# Reading a nanobody interface with RimM

A proline at the end of a strand, with leucine and valine side chains nearby, marks this site on the PRC barrel domain of ribosome maturation factor RimM from Listeria monocytogenes serotype 4b.

Target sequence: ENEFYFHEIIGCIVVTTDGEELGEITEILTPGANDVWVVKGSDKKEKLIPYIADVVKEININDKKITIEVMEGL

Starting nanobody: QVQLVEYGGGSVQAGGYLRLSCVASGSLSSLLLVGWYRQAPGKERELVASIFIDGSTGYADSVKGRFTISRDNAKNTVYLQMNSLKPEDTAVYYCAAVDRYNILRQYWGQGTQVTVSS

Modelled complex:
Amino acid sequence: ENEFYFHEIIGCIVVTTDGEELGEITEILTPGANDVWVVKGSDKKEKLIPYIADVVKEININDKKITIEVMEGL
Amino acid sequence: QVQLVEYGGGSVQAGGYLRLSCVASGSLSSLLLVGWYRQAPGKERELVASIFIDGSTGYADSVKGRFTISRDNAKNTVYLQMNSLKPEDTAVYYCAAVDRYNILRQYWGQGTQVTVSS
């Protein structure tokens, strides 16, 4: 399964597939079908990252690294 | 570009109710998700509820069973129904949204004050 404990996800660094580092996951809104991760960058600004397959491409708990793809719109 | 404006804040007694509205300047179908944050004086901002474009919802443990997020696509509005309010719910409440087509493009409202007195 793809379930993770909060402590395994909190503290992971989010990077994009292009190599941009967005920041550290500081909060997870409610486990369920579509969790939302709160990512805080070095500028202290927060971004909401949806935990869905179109966005989250890799979770590496051992390296504390999560890779996401930014969706470009129509 | 989407603008968000919050409405519905105010003062209530503990145990009371409020409904917040987040009105978007465009169609909600352009937003992947909408969330409600709150920030109490001297505290970090806390994400309390979210609703995705497909209608699925999520809640922080601190508000589960008391708060309900919903939307009305015809009015381009997302609501936060807050029941059984407690003094610790006192905060400025902000809505925030994530663009469906570029998730790094995110929008924030100006906030609305909620005060719950004991």
């Amino acid at each position: 399964e793809n379930e993770f404990y909060f402590h395994e996800i909190i503290g992971c660094i989010v990077v994009t597939t292009d190599g941009e580092e967005l920041g550290e996951i500081t909060e997870i809104l409610t486990p369920g079908a579509n969790d939302v991760w709160v990512v805080k960058g070095s500028d202290k600004k927060e971004k909401l990252i949806p935990y869905i397959a179109d966005v989250v491409k890799e979770i590496n708990i051992n390296d504390k690294k999560i890779t996401i793809e930014v969706m470009e719109g129509l | 570009q989407v603008q968000l404006v919050e409405y519905g804040g105010g003062s209530v007694q503990a145990g009371g109710y409020l409904r917040l509205s987040c009105v978007a300047s465009g169609s909600l179908s352009s937003l992947l998700l909408v969330g409600w944050y709150r920030q109490a004086p001297g505290k970090e901002r806390e994400l309390v509820a979210s609703i995705f474009i497909d209608g699925s919802t999520g809640y922080a443990d601190s508000v589960k069973g008391r708060f309900t997020i919903s939307r009305d696509n015809a009015k381009n509005t997302v609501y936060l129904q807050m029941n059984s309010l407690k003094p610790e719910d006192t905060a400025v409440y902000y809505c925030a949204a994530v663009d469906r087509y570029n998730i790094l493009r995110q929008y924030w409202g100006q906030g609305t004050q909620v005060t719950v007195s004991s």

All structures and binding effects here come from computation rather than measurement. Numbering is sequential along each chain, not by an antibody scheme. Each trial mutates the reference, the best nanobody so far, and its mutations are dropped unless the variant becomes the new reference.

## The base of CDR3

Q: Gln106 lies against target Lys47 and hydrogen-bonds to the backbone of target Leu48, while Tyr59 grazes target Leu29 and Thr30. What do Tyr59His and Gln106Lys do?

A: They cause a large predicted loss, with no reliable bound structure. Lysine may give up the hydrogen bond and repel target Lys47, though Tyr59His could also contribute.

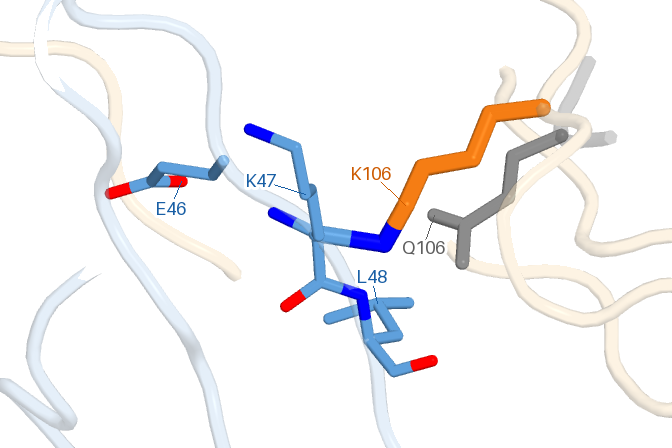
Gln106Lys is shown with the old side chain in gray, the new in orange, and target Glu46, Lys47 and Leu48 in blue. In every panel, a dashed line is a polar contact in that particular model; a bond that most other predictions lack is treated as absent in the text.

Q: How does Gln106Arg fare alone, replacing the same glutamine beside target Lys47 and Leu48?

A: Predicted binding is far weaker, and the nanobody's placement is uncertain. This suggests that a neutral amide suits the spot better than a long, positive side chain.

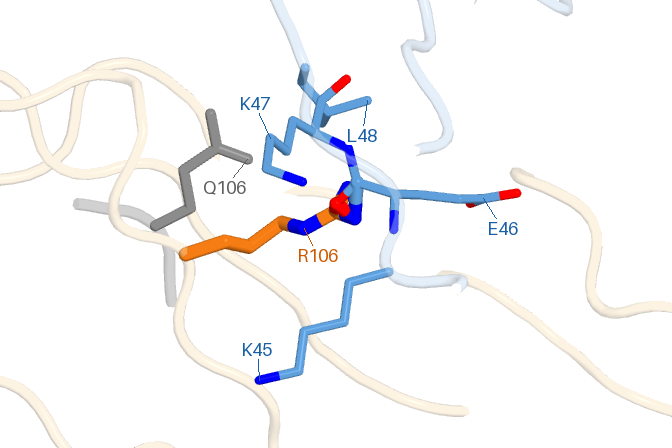
Gln106Arg appears with target Lys45, Glu46, Lys47 and Leu48.

## CDR1, CDR2 and the surface around target Pro50

Q: Leu32 and Leu33 touch target Pro50, and Leu33 also meets target Leu48. Ser56 hydrogen-bonds to target Asn34, and Tyr59 grazes target Leu29 and Thr30. What follows from Leu32His, Leu33Ile, Ser56Pro and Tyr59Val?

A: A predicted gain makes this the reference. His32 and Ile33 both keep target Pro50; His32 adds a hydrogen bond to target Glu72, and Ile33 trades target Leu48 for Val36. Pro56 and Val59 make only faint contact. Framework Tyr37 and Arg45 now meet target Glu46, the arginine through a salt bridge, while binder Tyr101 loses its hold on target Gly73. The new contacts may outweigh those lost, but no single mutation can be credited.

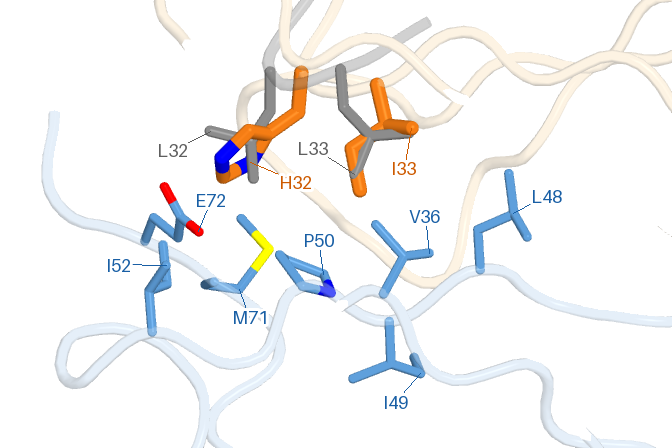
Leu33Ile and Leu32His are shown with target Val36, Leu48, Pro50 and Glu72.

Q: Phe52 rests on target Asn34, Val36 and Pro50, and Gly58 skims target Leu29 and Pro31. Val98 touches target Leu48, and Ile103 holds target Val70 through packing and a backbone hydrogen bond. What about Phe52Arg, Gly58Ala, Val98Pro and Ile103Leu?

A: The variant is a much poorer predicted binder, without a dependable pose. A charge on a largely nonpolar patch, or proline's backbone constraint, could be responsible.

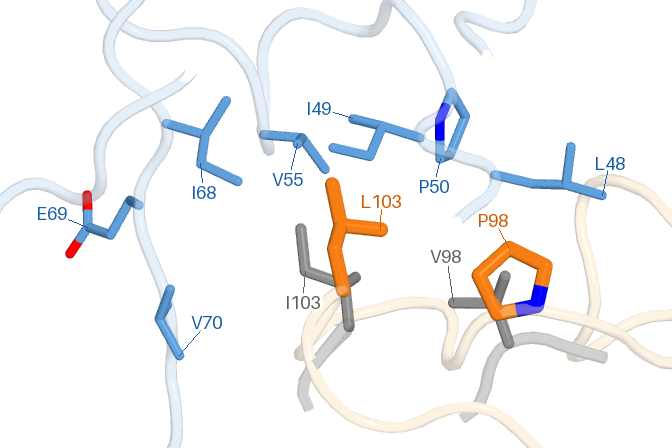
Ile103Leu and Val98Pro appear with target Leu48, Pro50, Val55 and Val70.

Q: Phe52 covers the same patch, while Ser50, Pro56 and Gly58 lightly touch target residues including Leu29 and Pro31. What do Ser50Val, Phe52Tyr, Pro56Ile and Gly58Met do?

A: They are expected to reduce affinity sharply, and no clear complex emerges. All four add bulk, which may crowd CDR2.

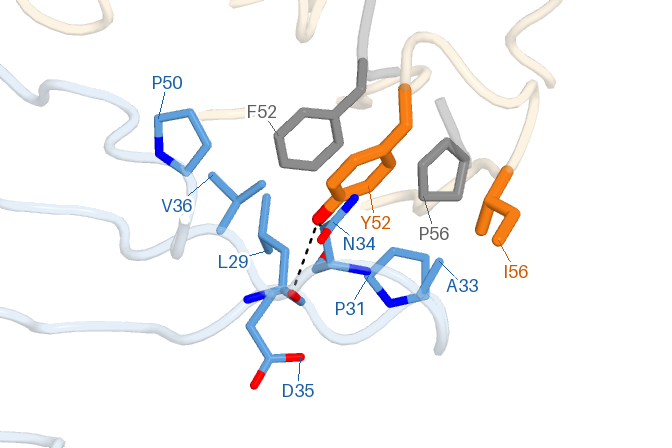
Phe52Tyr and Pro56Ile are drawn with target Pro31, Asn34, Val36 and Pro50.

Q: Beside Phe52's patch, Gly58 and Val59 graze target Leu29, while Tyr101 skims the target from Val70 to Gly73. How do Phe52His, Gly58Ser, Val59Tyr and Tyr101Phe fare?

A: The predicted loss is large and the pose unresolved. Histidine may be too polar to replace phenylalanine, but its effect is not isolated.

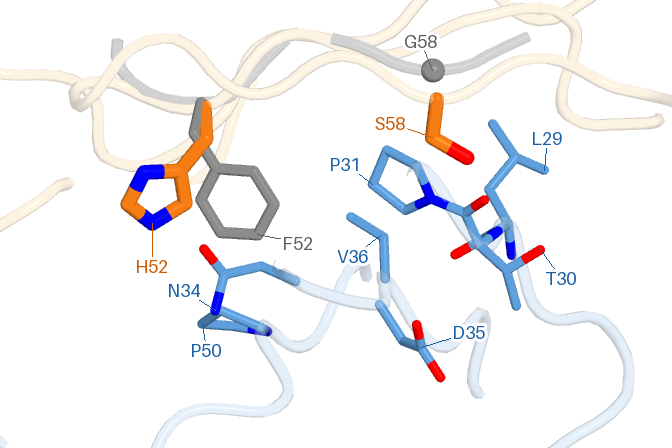
Phe52His and Gly58Ser are laid onto the reference pose beside target Leu29, Pro31, Val36 and Pro50.

Q: With Phe52 on target Asn34, Val36 and Pro50, and Thr57 just reaching target Pro31, what comes of Phe52Met and Thr57Ser?

A: Predicted binding is much weaker, with no trustworthy placement. Since Thr57 makes so little contact, losing the flat aromatic ring is the likelier cause.

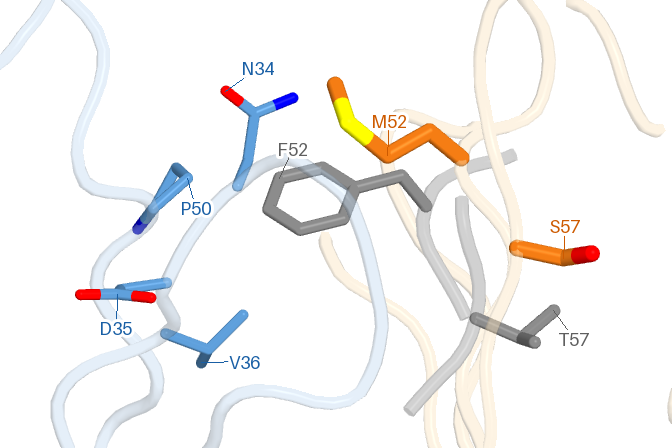
Phe52Met and Thr57Ser appear with target Asn34, Asp35, Val36 and Pro50.

## CDR3 and the loop around target Val70

Q: Leu104 nestles against target Leu22, Lys47 and Val70. What does Leu104Met do?

A: It is expected to reduce affinity. Methionine touches the same residues, so the contacts do not explain the difference.

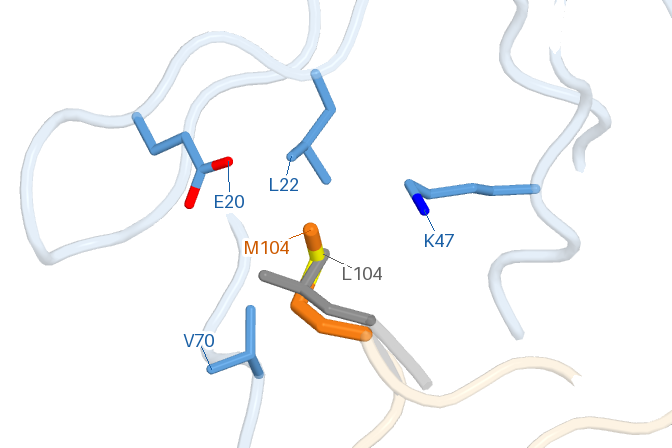
Leu104Met is shown with target Glu20, Leu22, Lys47 and Val70.

Q: Tyr101 only brushes this target loop, while Ile103 packs against target Val70 and bonds to its backbone. What happens with Tyr101Lys and Ile103Leu?

A: The variant is a better predicted binder and becomes the reference. Lys101 forms a backbone hydrogen bond with target Glu72. Leu103 keeps the hold on target Val70 and also reaches target Pro50 and Val55. Leucine's branching may fit this nonpolar surface better, though either mutation could supply the gain.

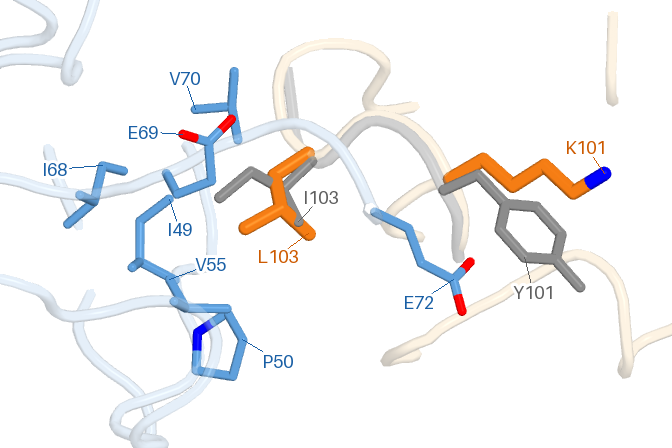
Ile103Leu and Tyr101Lys appear with target Pro50, Val55, Val70 and Glu72.

Q: Val98 contacts target Leu48, which Gly35 just reaches. Val59 grazes target Leu29, and Asn102 lies on target Met71. What do Gly35Tyr, Val59Ile, Val98Asp and Asn102Trp do?

A: They bring a large predicted loss and no settled pose. Burying aspartate beside a leucine may be costly, and the new rings may not fit.

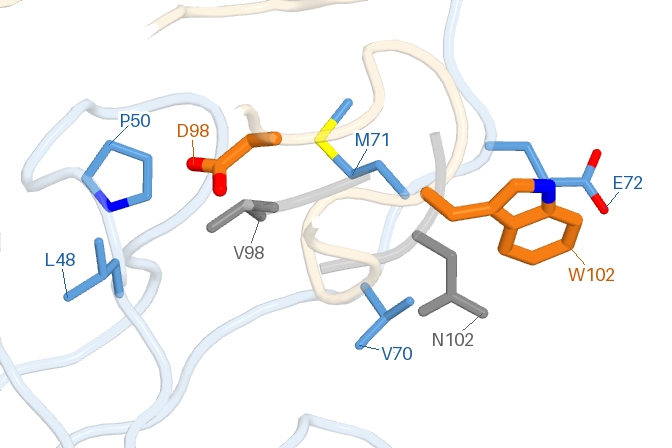
Asn102Trp and Val98Asp are drawn with target Leu48, Pro50 and Met71.

## Across target Val36, Leu48 and Pro50

Q: Phe52 now covers target Pro31, Asn34, Val36 and Pro50, and Thr57 skims target Pro31 and Gly32. How do Phe52Tyr and Thr57Leu fare?

A: Predicted binding is far weaker. Tyr52 hydrogen-bonds to the backbone of target Asp35 and Tyr51 but no longer packs against target Pro31, which Leu57 only brushes. The new bonds may not repay the cost of burying a hydroxyl, although Thr57Leu could share the blame.

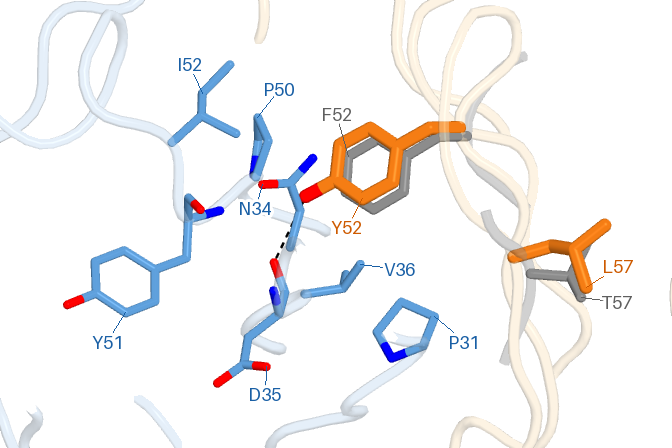
Phe52Tyr and Thr57Leu appear with target Pro31, Asp35, Val36, Pro50 and Tyr51.

Q: Ile33 touches target Val36 and Pro50, and Lys101 bonds to the backbone of target Glu72. Asn102 meets target Met71, and Leu104 meets target Leu22 and Val70. What follows from Ile33Ser, Lys101Arg, Asn102Tyr and Leu104Met?

A: This is a far poorer predicted binder, with uncertain geometry. Serine probably gives up nonpolar packing, and Leu104Met is already unfavorable alone in an earlier reference.

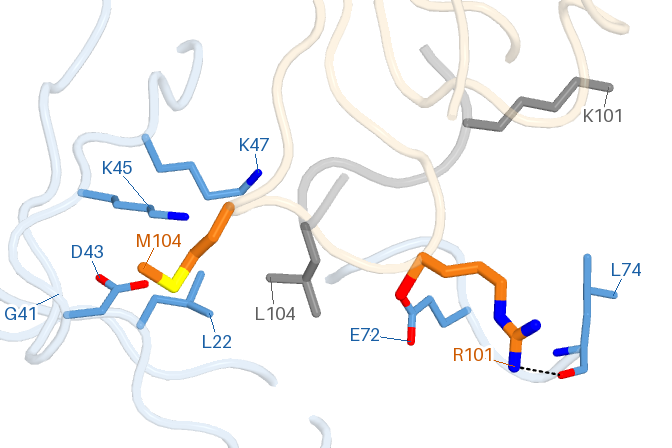
Leu104Met and Lys101Arg are shown with target Leu22, Lys47 and Glu72.

Q: Val98 presses against target Leu48. What does Val98Ala do?

A: It is expected to enhance affinity, and the variant becomes the reference. Ala98 hardly reaches target Leu48, but binder Ile33 now packs against that leucine. The smaller side chain may let its neighbors settle closer.

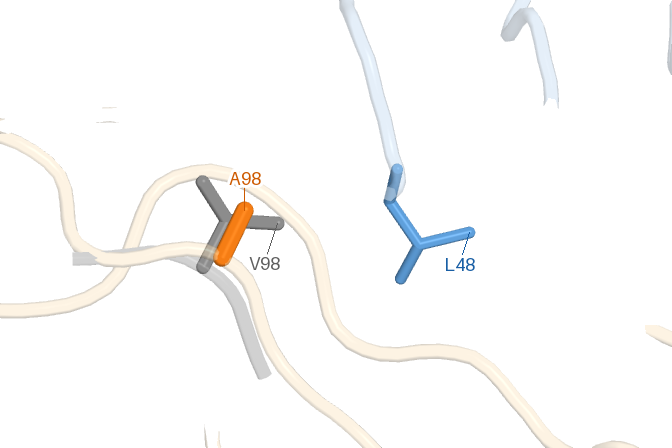
Val98Ala is shown beside target Leu48.

Q: Ile33 spans target Val36, Leu48 and Pro50. Pro56 rests on target Pro31, which Gly58 skims, and Gln106 holds target Lys47 and Leu48. What comes of Ile33Leu, Pro56Tyr, Gly58Met and Gln106Ile?

A: A large predicted loss follows, without a credible complex. Isoleucine cannot make glutamine's side-chain hydrogen bond, and added CDR2 bulk may also interfere.

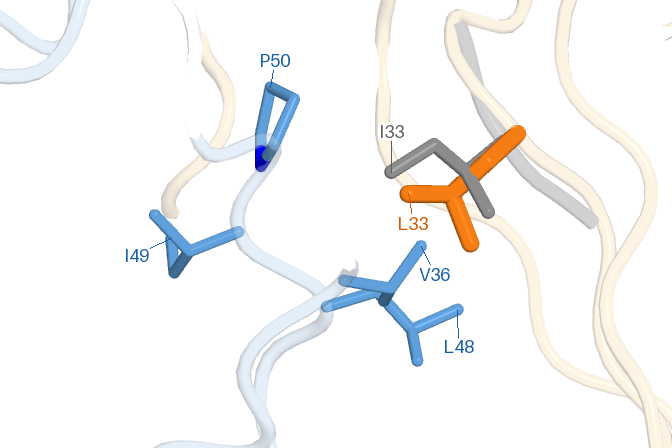
Ile33Leu is laid onto the reference pose with target Val36, Leu48, Ile49 and Pro50.

Q: His32 leans on target Pro50. How does His32Phe fare?

A: It is expected to reduce affinity greatly. Phe32 keeps target Pro50 and adds target Ile52, so the contacts alone do not explain the loss. A smaller, more polar ring may suit this spot near target Glu72.

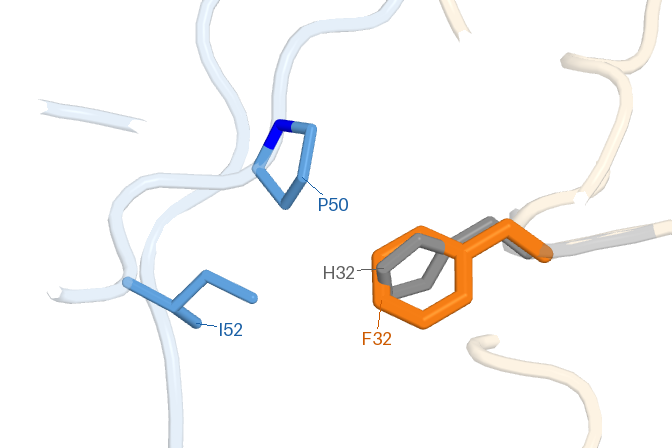
His32Phe appears with target Pro50 and Ile52.

Q: Ile33 sits on target Val36, Leu48 and Pro50, while Arg100 grazes target Glu72. What do Ile33Met and Arg100His do?

A: Predicted binding is much weaker, and the pose is unclear. Flexible methionine may fit less snugly, or removing a positive charge near the glutamate may matter.

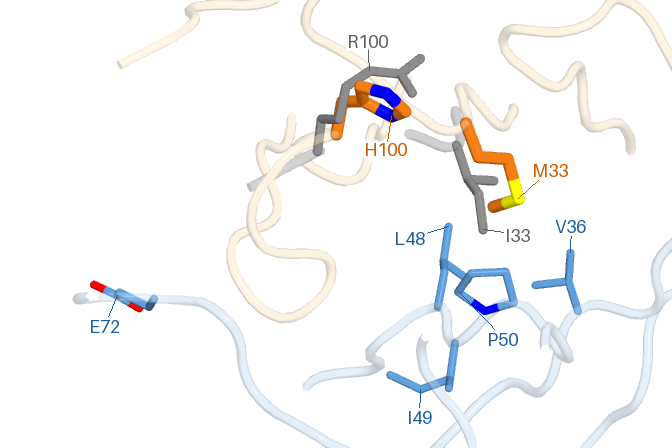
Ile33Met and Arg100His are drawn with target Val36, Leu48, Pro50 and Glu72.

## The whole interface

The best design carries Leu32His, Leu33Ile, Ser56Pro, Tyr59Val, Val98Ala, Tyr101Lys and Ile103Leu. It is a far better predicted binder than the start, with a confidently modelled interface.

Final nanobody: QVQLVEYGGGSVQAGGYLRLSCVASGSLSSLHIVGWYRQAPGKERELVASIFIDGPTGVADSVKGRFTISRDNAKNTVYLQMNSLKPEDTAVYYCAAADRKNLLRQYWGQGTQVTVSS

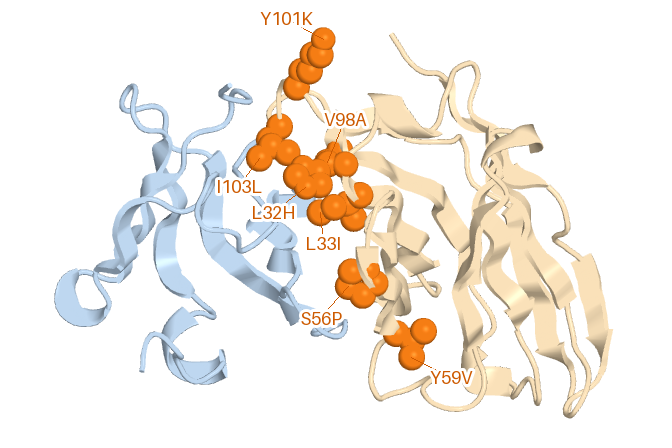
The final complex shows the target in pale blue and the binder in pale orange, with side chains that differ from the start as orange spheres.

The predictions favor close nonpolar cover of target Val36, Leu48 and Pro50 by binder Ile33, Phe52 and framework Tyr37 and Leu47, with histidine at position 32 and a small alanine at 98. They also favor leucines at binder positions 103 and 104 against target Val70. Polar anchors complete the modelled site: binder Lys101 and Leu103 pair with the target backbone, Gln106 bonds to the backbone of target Leu48, and Arg45 forms a salt bridge with target Glu46.

Single mutations in the binder argue against arginine at 106, phenylalanine at 32 and, less strongly, methionine at 104. Combined mutations suggest, with less certainty, avoiding replacements for Phe52 or Ile33, larger residues at Gly58, and proline or aspartate at 98.